User: What surface does the binder cover? The target is a DUF4248 domain-containing protein from Prevotellaceae, possibly just one domain, and the binder is a nanobody.

Target: MKKDYISKHDLAHEFFPDAERHVAVNHLMRWINRCPPLVEKLRACGYRTKKRYFSPVQREIIYDFIGDP

Starting nanobody: QVQLQESGGGLVAAGGSLRLSCAASGNIFDILVVGWYRQAPGKERELVASIRGGRKTNYADSVKGRFTISRDNAKNTVYLAMASLKPEDTAVYYCAAAEISRVYGYEPRIEEYQYWGQGTQVTVSS

Predicted complex (target, then binder):
Amino acid sequence: MKKDYISKHDLAHEFFPDAERHVAVNHLMRWINRCPPLVEKLRACGYRTKKRYFSPVQREIIYDFIGDP
Amino acid sequence: QVQLQESGGGLVAAGGSLRLSCAASGNIFDILVVGWYRQAPGKERELVASIRGGRKTNYADSVKGRFTISRDNAKNTVYLAMASLKPEDTAVYYCAAAEISRVYGYEPRIEEYQYWGQGTQVTVSS
């Protein structure tokens, strides 16, 4: 795993630090999946639903749409 | 639904400070943006500040450097810290919230905010 990739769990924790781990991931993924243009951009950069990590590019796309944690 | 409750308003002398609070309750999981608006008598409601996602903020030019928006996720509360208050800051201040499905990739327009509090009066005396 490349050092600058971030897991879904770690990214969700940045947005929802007080939530239980699986609740945080579900919340982040709910936000992402409710933004069709965000999903399209992520998939264009190699994202697939079963991947557990985001690349640096995918992470920046997420920030552009939903803001920094 | 989502309920928003403002508090912290009051009377303050020019140059003084106040901190407004907006407590959110209900089905808040889809709320992406919280904003503070204000309305002076005879004027239209205007954006003061907004916070999106975790900590991305936006401010009206008239309040930059004096007001700070922040959030406490543990309390589901957004704050507006107002310093160096001026008589022209006198208004009713409203908390507003918008869901992610309405407002992704840009700063929301006022009509895109779905939930509104009842407002709290801020009065700044000369």
């Amino acid at each position: 795993m490349k050092k600058d990739y971030i897991s879904k769990h770690d990214l969700a924790h940045e947005f929802f630090p007080d939530a239980e781990r699986h609740v945080a991931v579900n919340h982040l993924m709910r936000w992402i999946n409710r933004c069709p243009p965000l999903v399209e951009k992520l998939r264009a950069c190699g994202y697939r639903t079963k991947k557990r990590y985001f690349s640096p590019v995918q992470r920046e796309i997420i920030y552009d749409f939903i803001g920094d944690p | 639904q989502v309920q928003l409750q403002e508090s912290g308003g009051g009377l303050v002398a020019a140059g003084g400070s106040l901190r407004l609070s907006c407590a959110a309750s209900g089905n808040i999981f889809d709320i992406l943006v919280v904003g503070w608006y204000r309305q002076a008598p005879g004027k239209e409601r205007e954006l003061v500040a907004s916070i999106r996602g975790g900590r991305k903020t936006n401010y009206a030019d008239s309040v930059k450097g004096r007001f700070t928006i922040s959030r406490d996720n543990a309390k589901n509360t957004v704050y507006l810290a107002m310093a160096s208050l001026k008589p022209e800051d006198t208004a009713v201040y409203y908390c507003a919230a918008a869901e992610i499905s309405r407002v992704y990739g840009y700063e929301p327009r006022i009509e895109e905010y779905q939930y509104w509090g009842q407002g709290t009066q801020v009065t700044v005396s000369s």

Expert: The site combines helical target residues (F15, H27, R30, W31, R34, P37 and Y63 to I66) with loop residues (F16, C35 and G67 to P69), mixing hydrophobic, basic and acidic patches. The starting nanobody has no reliable placement on the target. Every structure and binding outcome here is computed, not measured. Numbering is sequential along each chain, with no antibody scheme, and residues are the binder's unless I assign them to the target.

User: Hypothetically, would I31G+A98V+Y106R make binding worse or better?

Expert: Worse, by prediction, so the start remains the baseline, meaning the best design so far. CDR1 loses a hydrophobic side chain, while CDR3 gains a valine and trades a ring for a charge. Neither design docks reliably, so contacts cannot explain the decline.

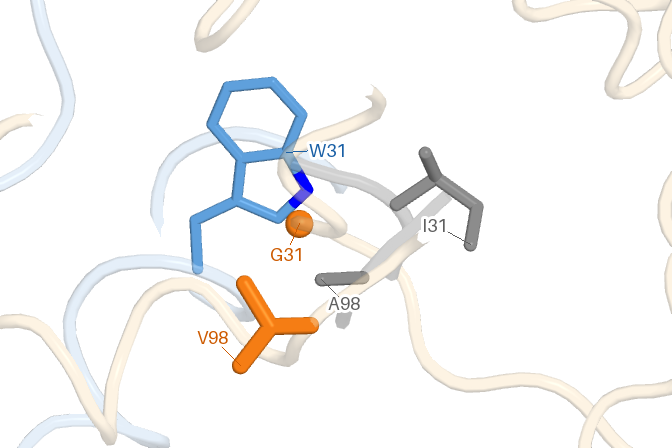
I31G+A98V with target W31, showing old side chains in gray, new ones in orange and target residues in blue. Throughout, dashed lines are the polar contacts of just the one model drawn; the description keeps to bonds found in a majority of the models.

User: Should I prioritize D30M+Y104E when choosing which binders to make?

Expert: No, predicted binding falls. The variant removes a negative charge from CDR1 and adds one to CDR3. Its placement is still uncertain, which leaves the cause open.

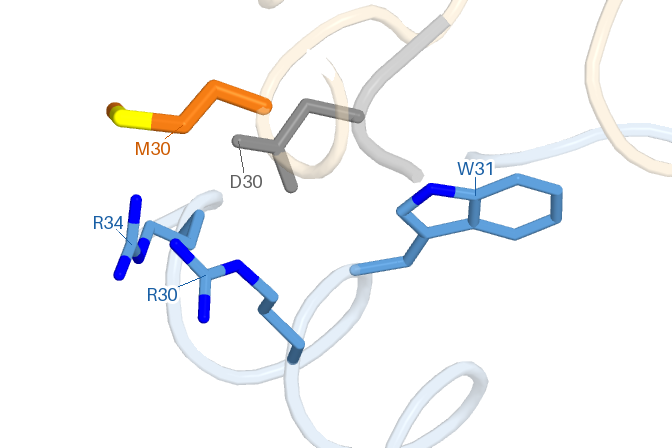
D30M with target R30, W31 and R34.

User: If F29L+L32I were adopted, would it be worth keeping?

Expert: Yes, modelled binding improves, and this becomes the baseline. The nanobody now takes a defined position. In CDR1, L29 rests against target H27 and R30, and its backbone hydrogen-bonds to target H27 and W31. I32 meets target W31 and I66, a nonpolar pair suited to an aliphatic side chain. The new shapes may fit better, but neither mutation can be credited alone.

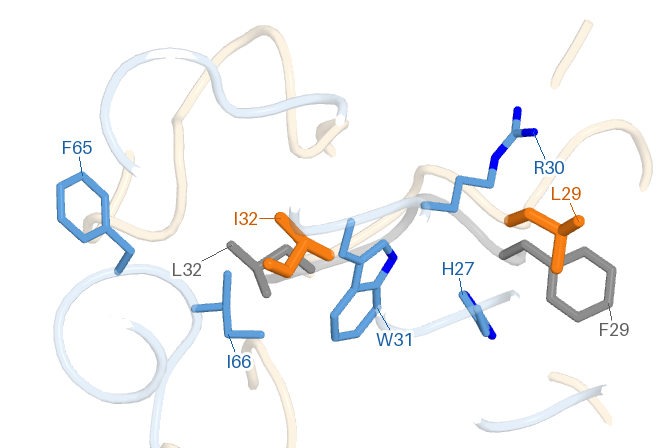
F29L+L32I with target H27, R30, W31 and I66.

User: Would I100Y+S101R help or hurt binding?

Expert: It is predicted to hurt greatly. In the baseline's CDR3, I100 nestles against target W31 and C35, and S101 grazes target R34. The variant no longer docks reliably. Tyrosine may crowd that hydrophobic spot, and arginine may be repelled by target R34.

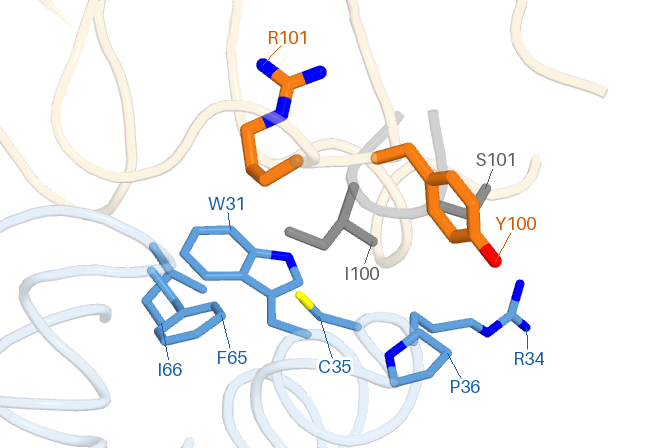
I100Y+S101R with target W31, R34 and C35.

User: Does I32V+G54W+R55K deserve priority?

Expert: Yes, predicted binding rises sharply, making it the new baseline. V32 keeps the contacts with target W31 and I66. In CDR2, positions 54 and 55 retain their backbone hydrogen bonds to target D68, and K55 lies against target P69 as arginine did.

Where glycine had no side chain, W54 covers target F15, F16 and P69 and hydrogen-bonds to the backbone of target F15. R52 also gains hydrogen bonds to the target backbone at D64 and F65, plus contact with target I66, while Y104 leaves target C35. Burying that aromatic patch plausibly drives the gain, though the mutations are not separated.

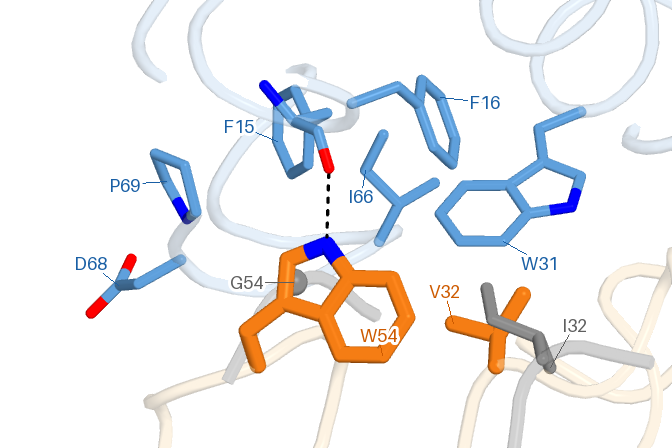
G54W+I32V with target F15, F16, W31, I66 and P69.

User: Would V32K+V103M be worth keeping for binding purposes?

Expert: No, computed binding declines steeply. V32 normally sits against target W31 and I66, and V103 in CDR3 against target F65, but the variant has no dependable placement. Lysine probably pays for bringing a charge into nonpolar surroundings, and the longer methionine may also fit poorly.

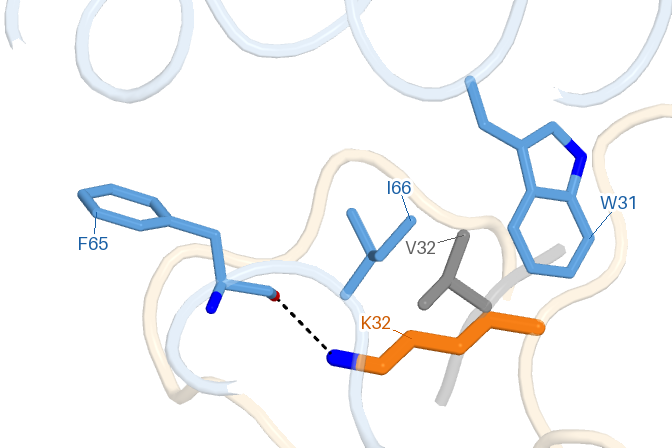
V32K with target W31, F65 and I66.

User: Would S101L+Y104W make this a worse binder or a better one?

Expert: Far worse, in the prediction. L101 presses on target R34, which serine only brushed, and W104 lies on target P37 as tyrosine did. W54 gains contact with target W31, while L29 loses target R30. These changes do not readily explain so large a drop.

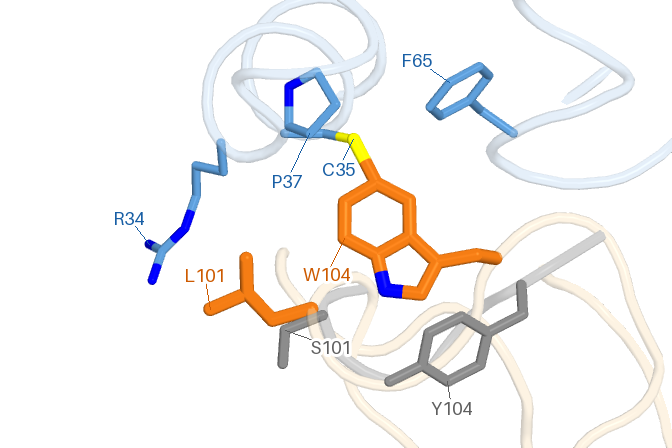
S101L+Y104W with target R34 and P37, the old binder overlaid on the new pose.

User: Should D30E+G105T be high on my list?

Expert: No, expected binding falls a long way. E30 in CDR1 preserves aspartate's salt bridges to target R30 and R34. T105 in CDR3 leans on target D64 and F65, which glycine hardly reached. K55 gains a hydrogen bond to the backbone of target P69, but W54 and K55 lose their backbone pairing with target D68, and R52 loses its bond to target D64. The added bulk may push CDR2 out of alignment.

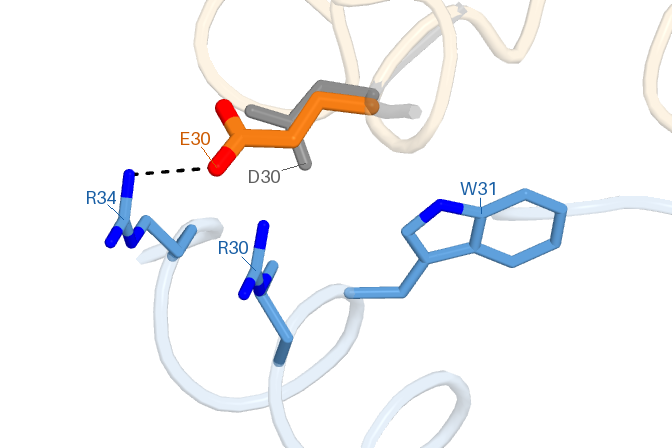
D30E with target R30, W31 and R34.

User: If I adopted V32L+K56L+Y104I, should it stay?

Expert: No, predicted binding is much weaker. L32 still meets target W31 and I66, but I104 only skims target P37 and F65. In CDR2, L56 keeps contact with target G67 and gives up lysine's salt bridge to target D68. The backbone bonds from G53 to target I66 and W54 to target D68 also go, although K55 gains a bond to target P69. Losing both charge pairing and backbone pairing is a plausible cause.

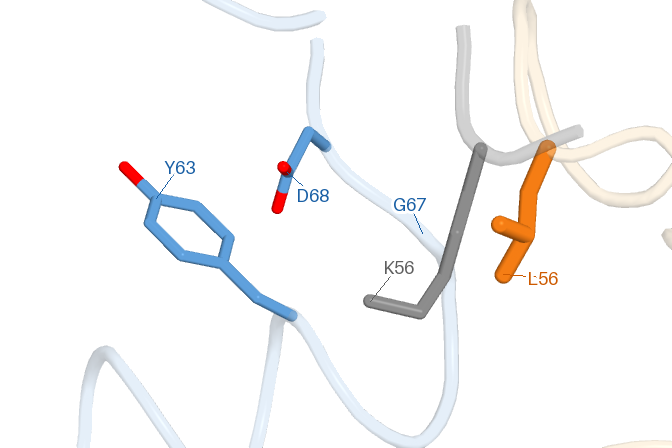
K56L with target Y63, G67 and D68.

User: Hypothetically, is binding better or worse with R52N+G53Y?

Expert: Much worse, as modelled. R52 holds the target's D64 to G67 stretch, whereas N52 makes no lasting contact. Y53 exchanges glycine's backbone bond to target I66 for contact with target F16 and W31. The binder shifts, gaining a salt bridge from E99 to target R34, but V32 loses target I66 and W54 loses target F16 and D68. The new contacts apparently cannot replace the original CDR2 fit.

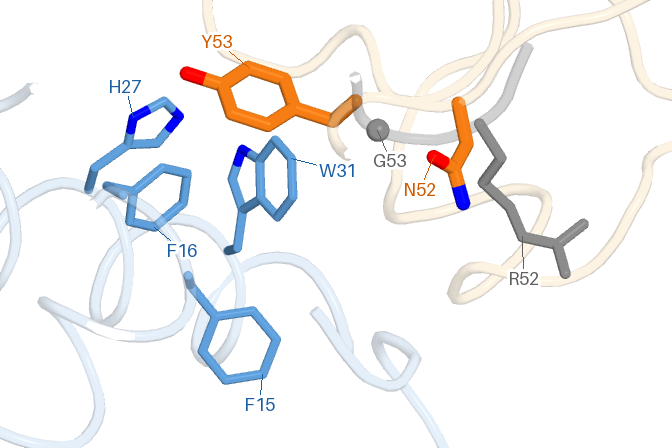
R52N+G53Y with target F15, F16, H27 and W31, the old binder overlaid on the new pose.

User: Is R52T+V103N+Y104I one to prioritize?

Expert: No, predicted binding drops heavily, and the docking becomes uncertain. The variant replaces the arginine that bonds to the target backbone, the valine against target F65 and the tyrosine against target P37. Threonine is probably too short for those bonds, and polar asparagine may suit a phenyl ring poorly, but their shares are unknown.

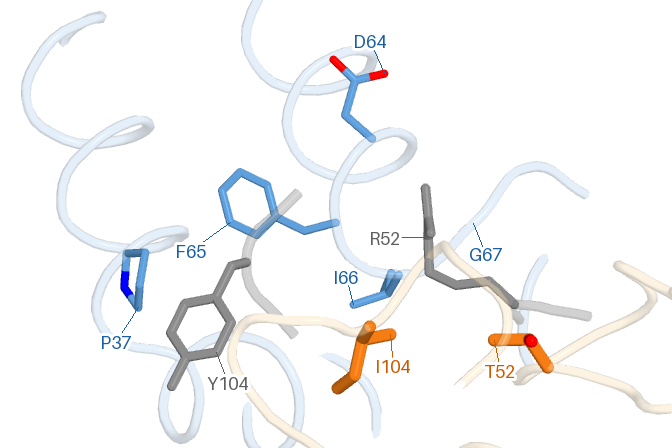
R52T+Y104I with target P37, D64, F65 and I66.

User: Would V32L+W54Y+Y104D be worth retaining?

Expert: No, modelled binding declines greatly. L32 keeps valine's partners, while D104 has only a glancing contact with target P37 and F65. Y54 still touches and hydrogen-bonds to target F15, but lacks tryptophan's contacts with target F16, D68 and P69. R52, G53 and K55 also lose hydrogen bonds to the target backbone. The smaller ring may support CDR2 less well, though the other mutations could contribute.

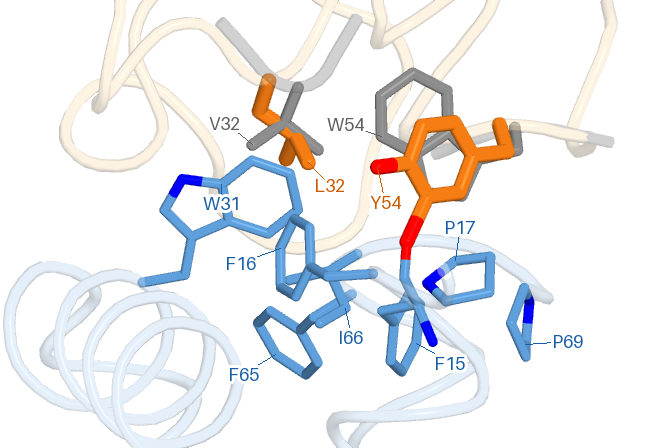
V32L+W54Y with target F15, F16, W31, I66 and P69.

User: Would R52Y+W54I weaken binding or strengthen it?

Expert: It is expected to weaken it severely, and no trustworthy placement remains. The variant removes both the arginine that bonds to target D64 and F65 and the indole spanning target F15, F16 and P69. CDR2 may be losing two anchors together.

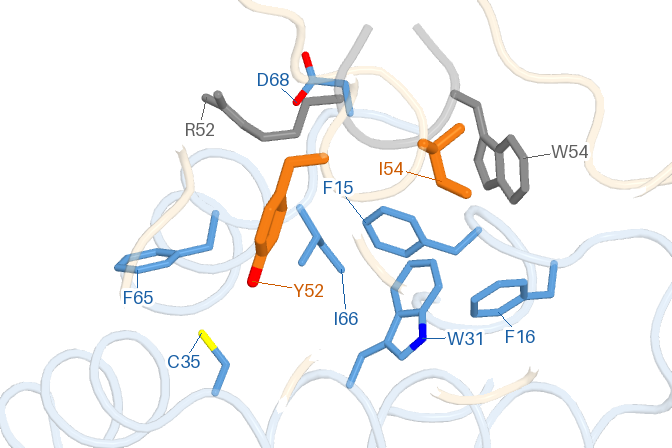
R52Y+W54I with target F15, F16, F65 and I66.

User: Should I favor W54I+K56L when picking designs?

Expert: No, computed binding falls sharply. Of tryptophan's partners, I54 retains only target P69. L56 stays against target G67 without the salt bridge to target D68, and R52 loses target G67. Hydrophobicity alone seems insufficient, since isoleucine lacks the broad ring and hydrogen-bond donor, and leucine lacks the charge.

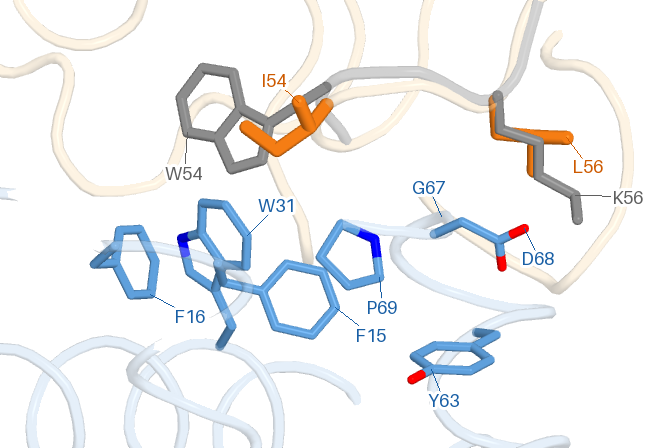
W54I+K56L with target F15, F16, G67, D68 and P69.

User: If R52N+W54V were introduced, would it merit keeping?

Expert: No, predicted binding is far poorer, and the nanobody finds no convincing position. Both side chains are shorter, so they probably fall short of the target backbone at D64 and F65 and the target rings of F15 and F16.

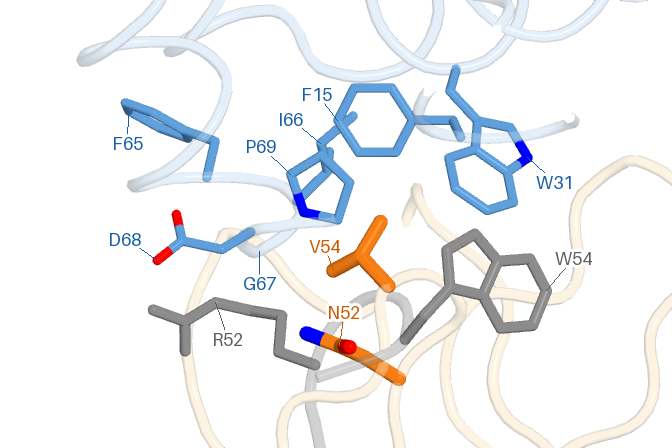
R52N+W54V with target F15, F65, I66 and P69.

User: Hypothetically, would K56R+Y104N make binding worse or better?

Expert: Better, by prediction, and it becomes the baseline. R56 keeps lysine's contact with target G67 and salt bridge to target D68, and adds a salt bridge to target D64. N104 gives up tyrosine's contact with target P37 and just brushes target F65. Arginine's broad charged group spanning both aspartates is the likelier explanation, though the mutations are not tested apart.

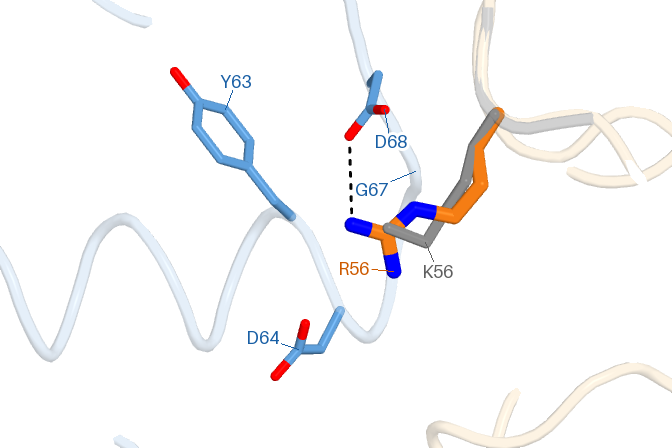
K56R with target D64, G67 and D68.

User: Should I prioritize L29Y+R52T?

Expert: No, modelled binding falls. Y29 reproduces leucine's contacts. T52 still lies against target I66 and G67 but lacks arginine's hydrogen bonds to target D64 and F65. R56 now bonds to the backbone of target D64 and loses its salt bridges. This suggests that R52 also helps keep R56 positioned for the acidic side chains.

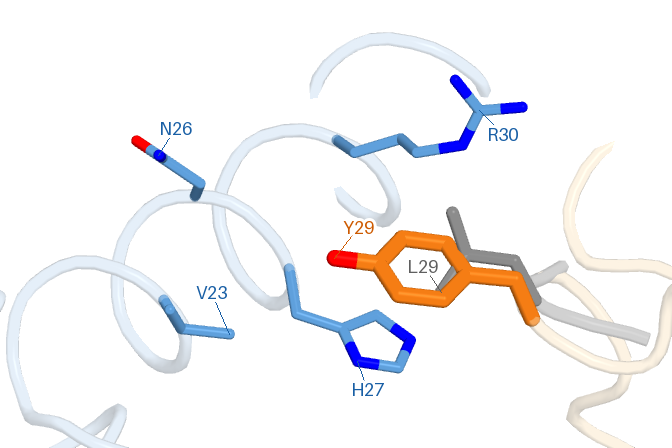
L29Y with target V23, N26, H27 and R30.

User: If R52N+N104Y were adopted, would it be worth keeping?

Expert: No, predicted binding declines steeply, and the placement becomes unreliable. In the baseline, R52 grips the target backbone while N104 scarcely reaches target F65. Tyrosine at 104 is compatible with earlier docked designs, so R52N is the stronger suspect, although those designs have lysine at 56.

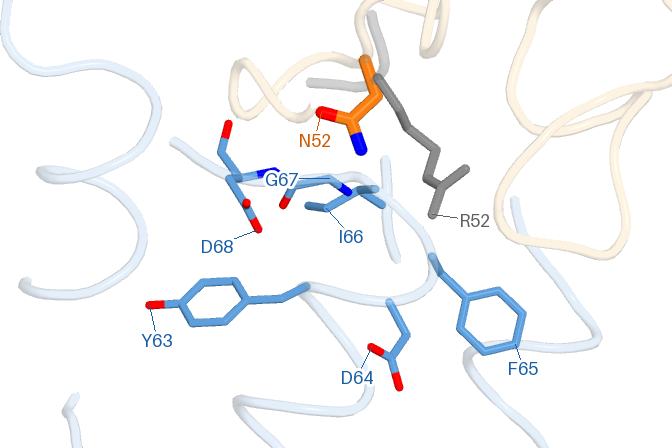
R52N with target D64, F65, I66 and G67, the variant overlaid on the earlier design's pose.

User: Which design is best overall?

Expert: The one carrying F29L+L32V+G54W+R55K+K56R+Y104N relative to the start, with position 32 passing through isoleucine. It is predicted to bind far better than the start, with a confidently modelled interface.

Its sequence: QVQLQESGGGLVAAGGSLRLSCAASGNILDIVVVGWYRQAPGKERELVASIRGWKRTNYADSVKGRFTISRDNAKNTVYLAMASLKPEDTAVYYCAAAEISRVNGYEPRIEEYQYWGQGTQVTVSS

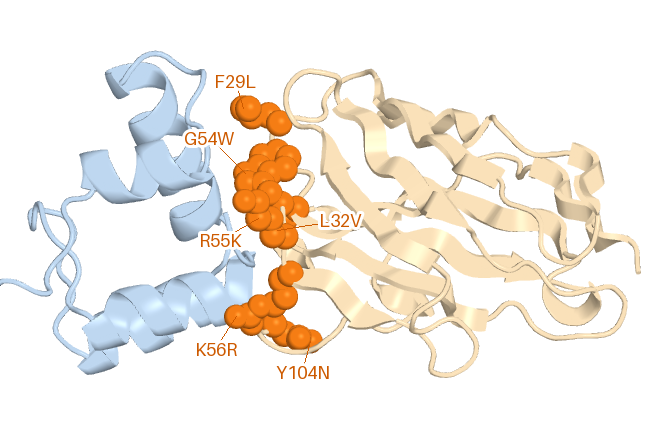
The whole final complex, with the target pale blue, the binder pale orange and side chains that differ from the start as orange spheres.

User: What does this target want from a binder?

Expert: The predictions favor a CDR2 that pairs its backbone with target I66 and D68 through G53, W54 and K55. Around that pairing, they favor arginine at 52 to hydrogen-bond to the target backbone, tryptophan at 54 to cover target F15, F16 and P69, and arginine at 56 to bridge target D64 and D68.

Modest aliphatic side chains serve elsewhere: L29 against target H27 and R30, V32 and I100 around target W31 and I66, and V103 on target F65. D30 supplies a negative charge for target R30 and R34.

The predictions disfavor variants that replace R52, shrink W54, remove the charge at 56, put leucine or lysine in place of V32, or add bulk at 53, 100, 101 or 105. Because mutations always come in groups here, each single-position preference is an inference. In these models, extra contacts do not make up for disturbing the CDR2 backbone pairing.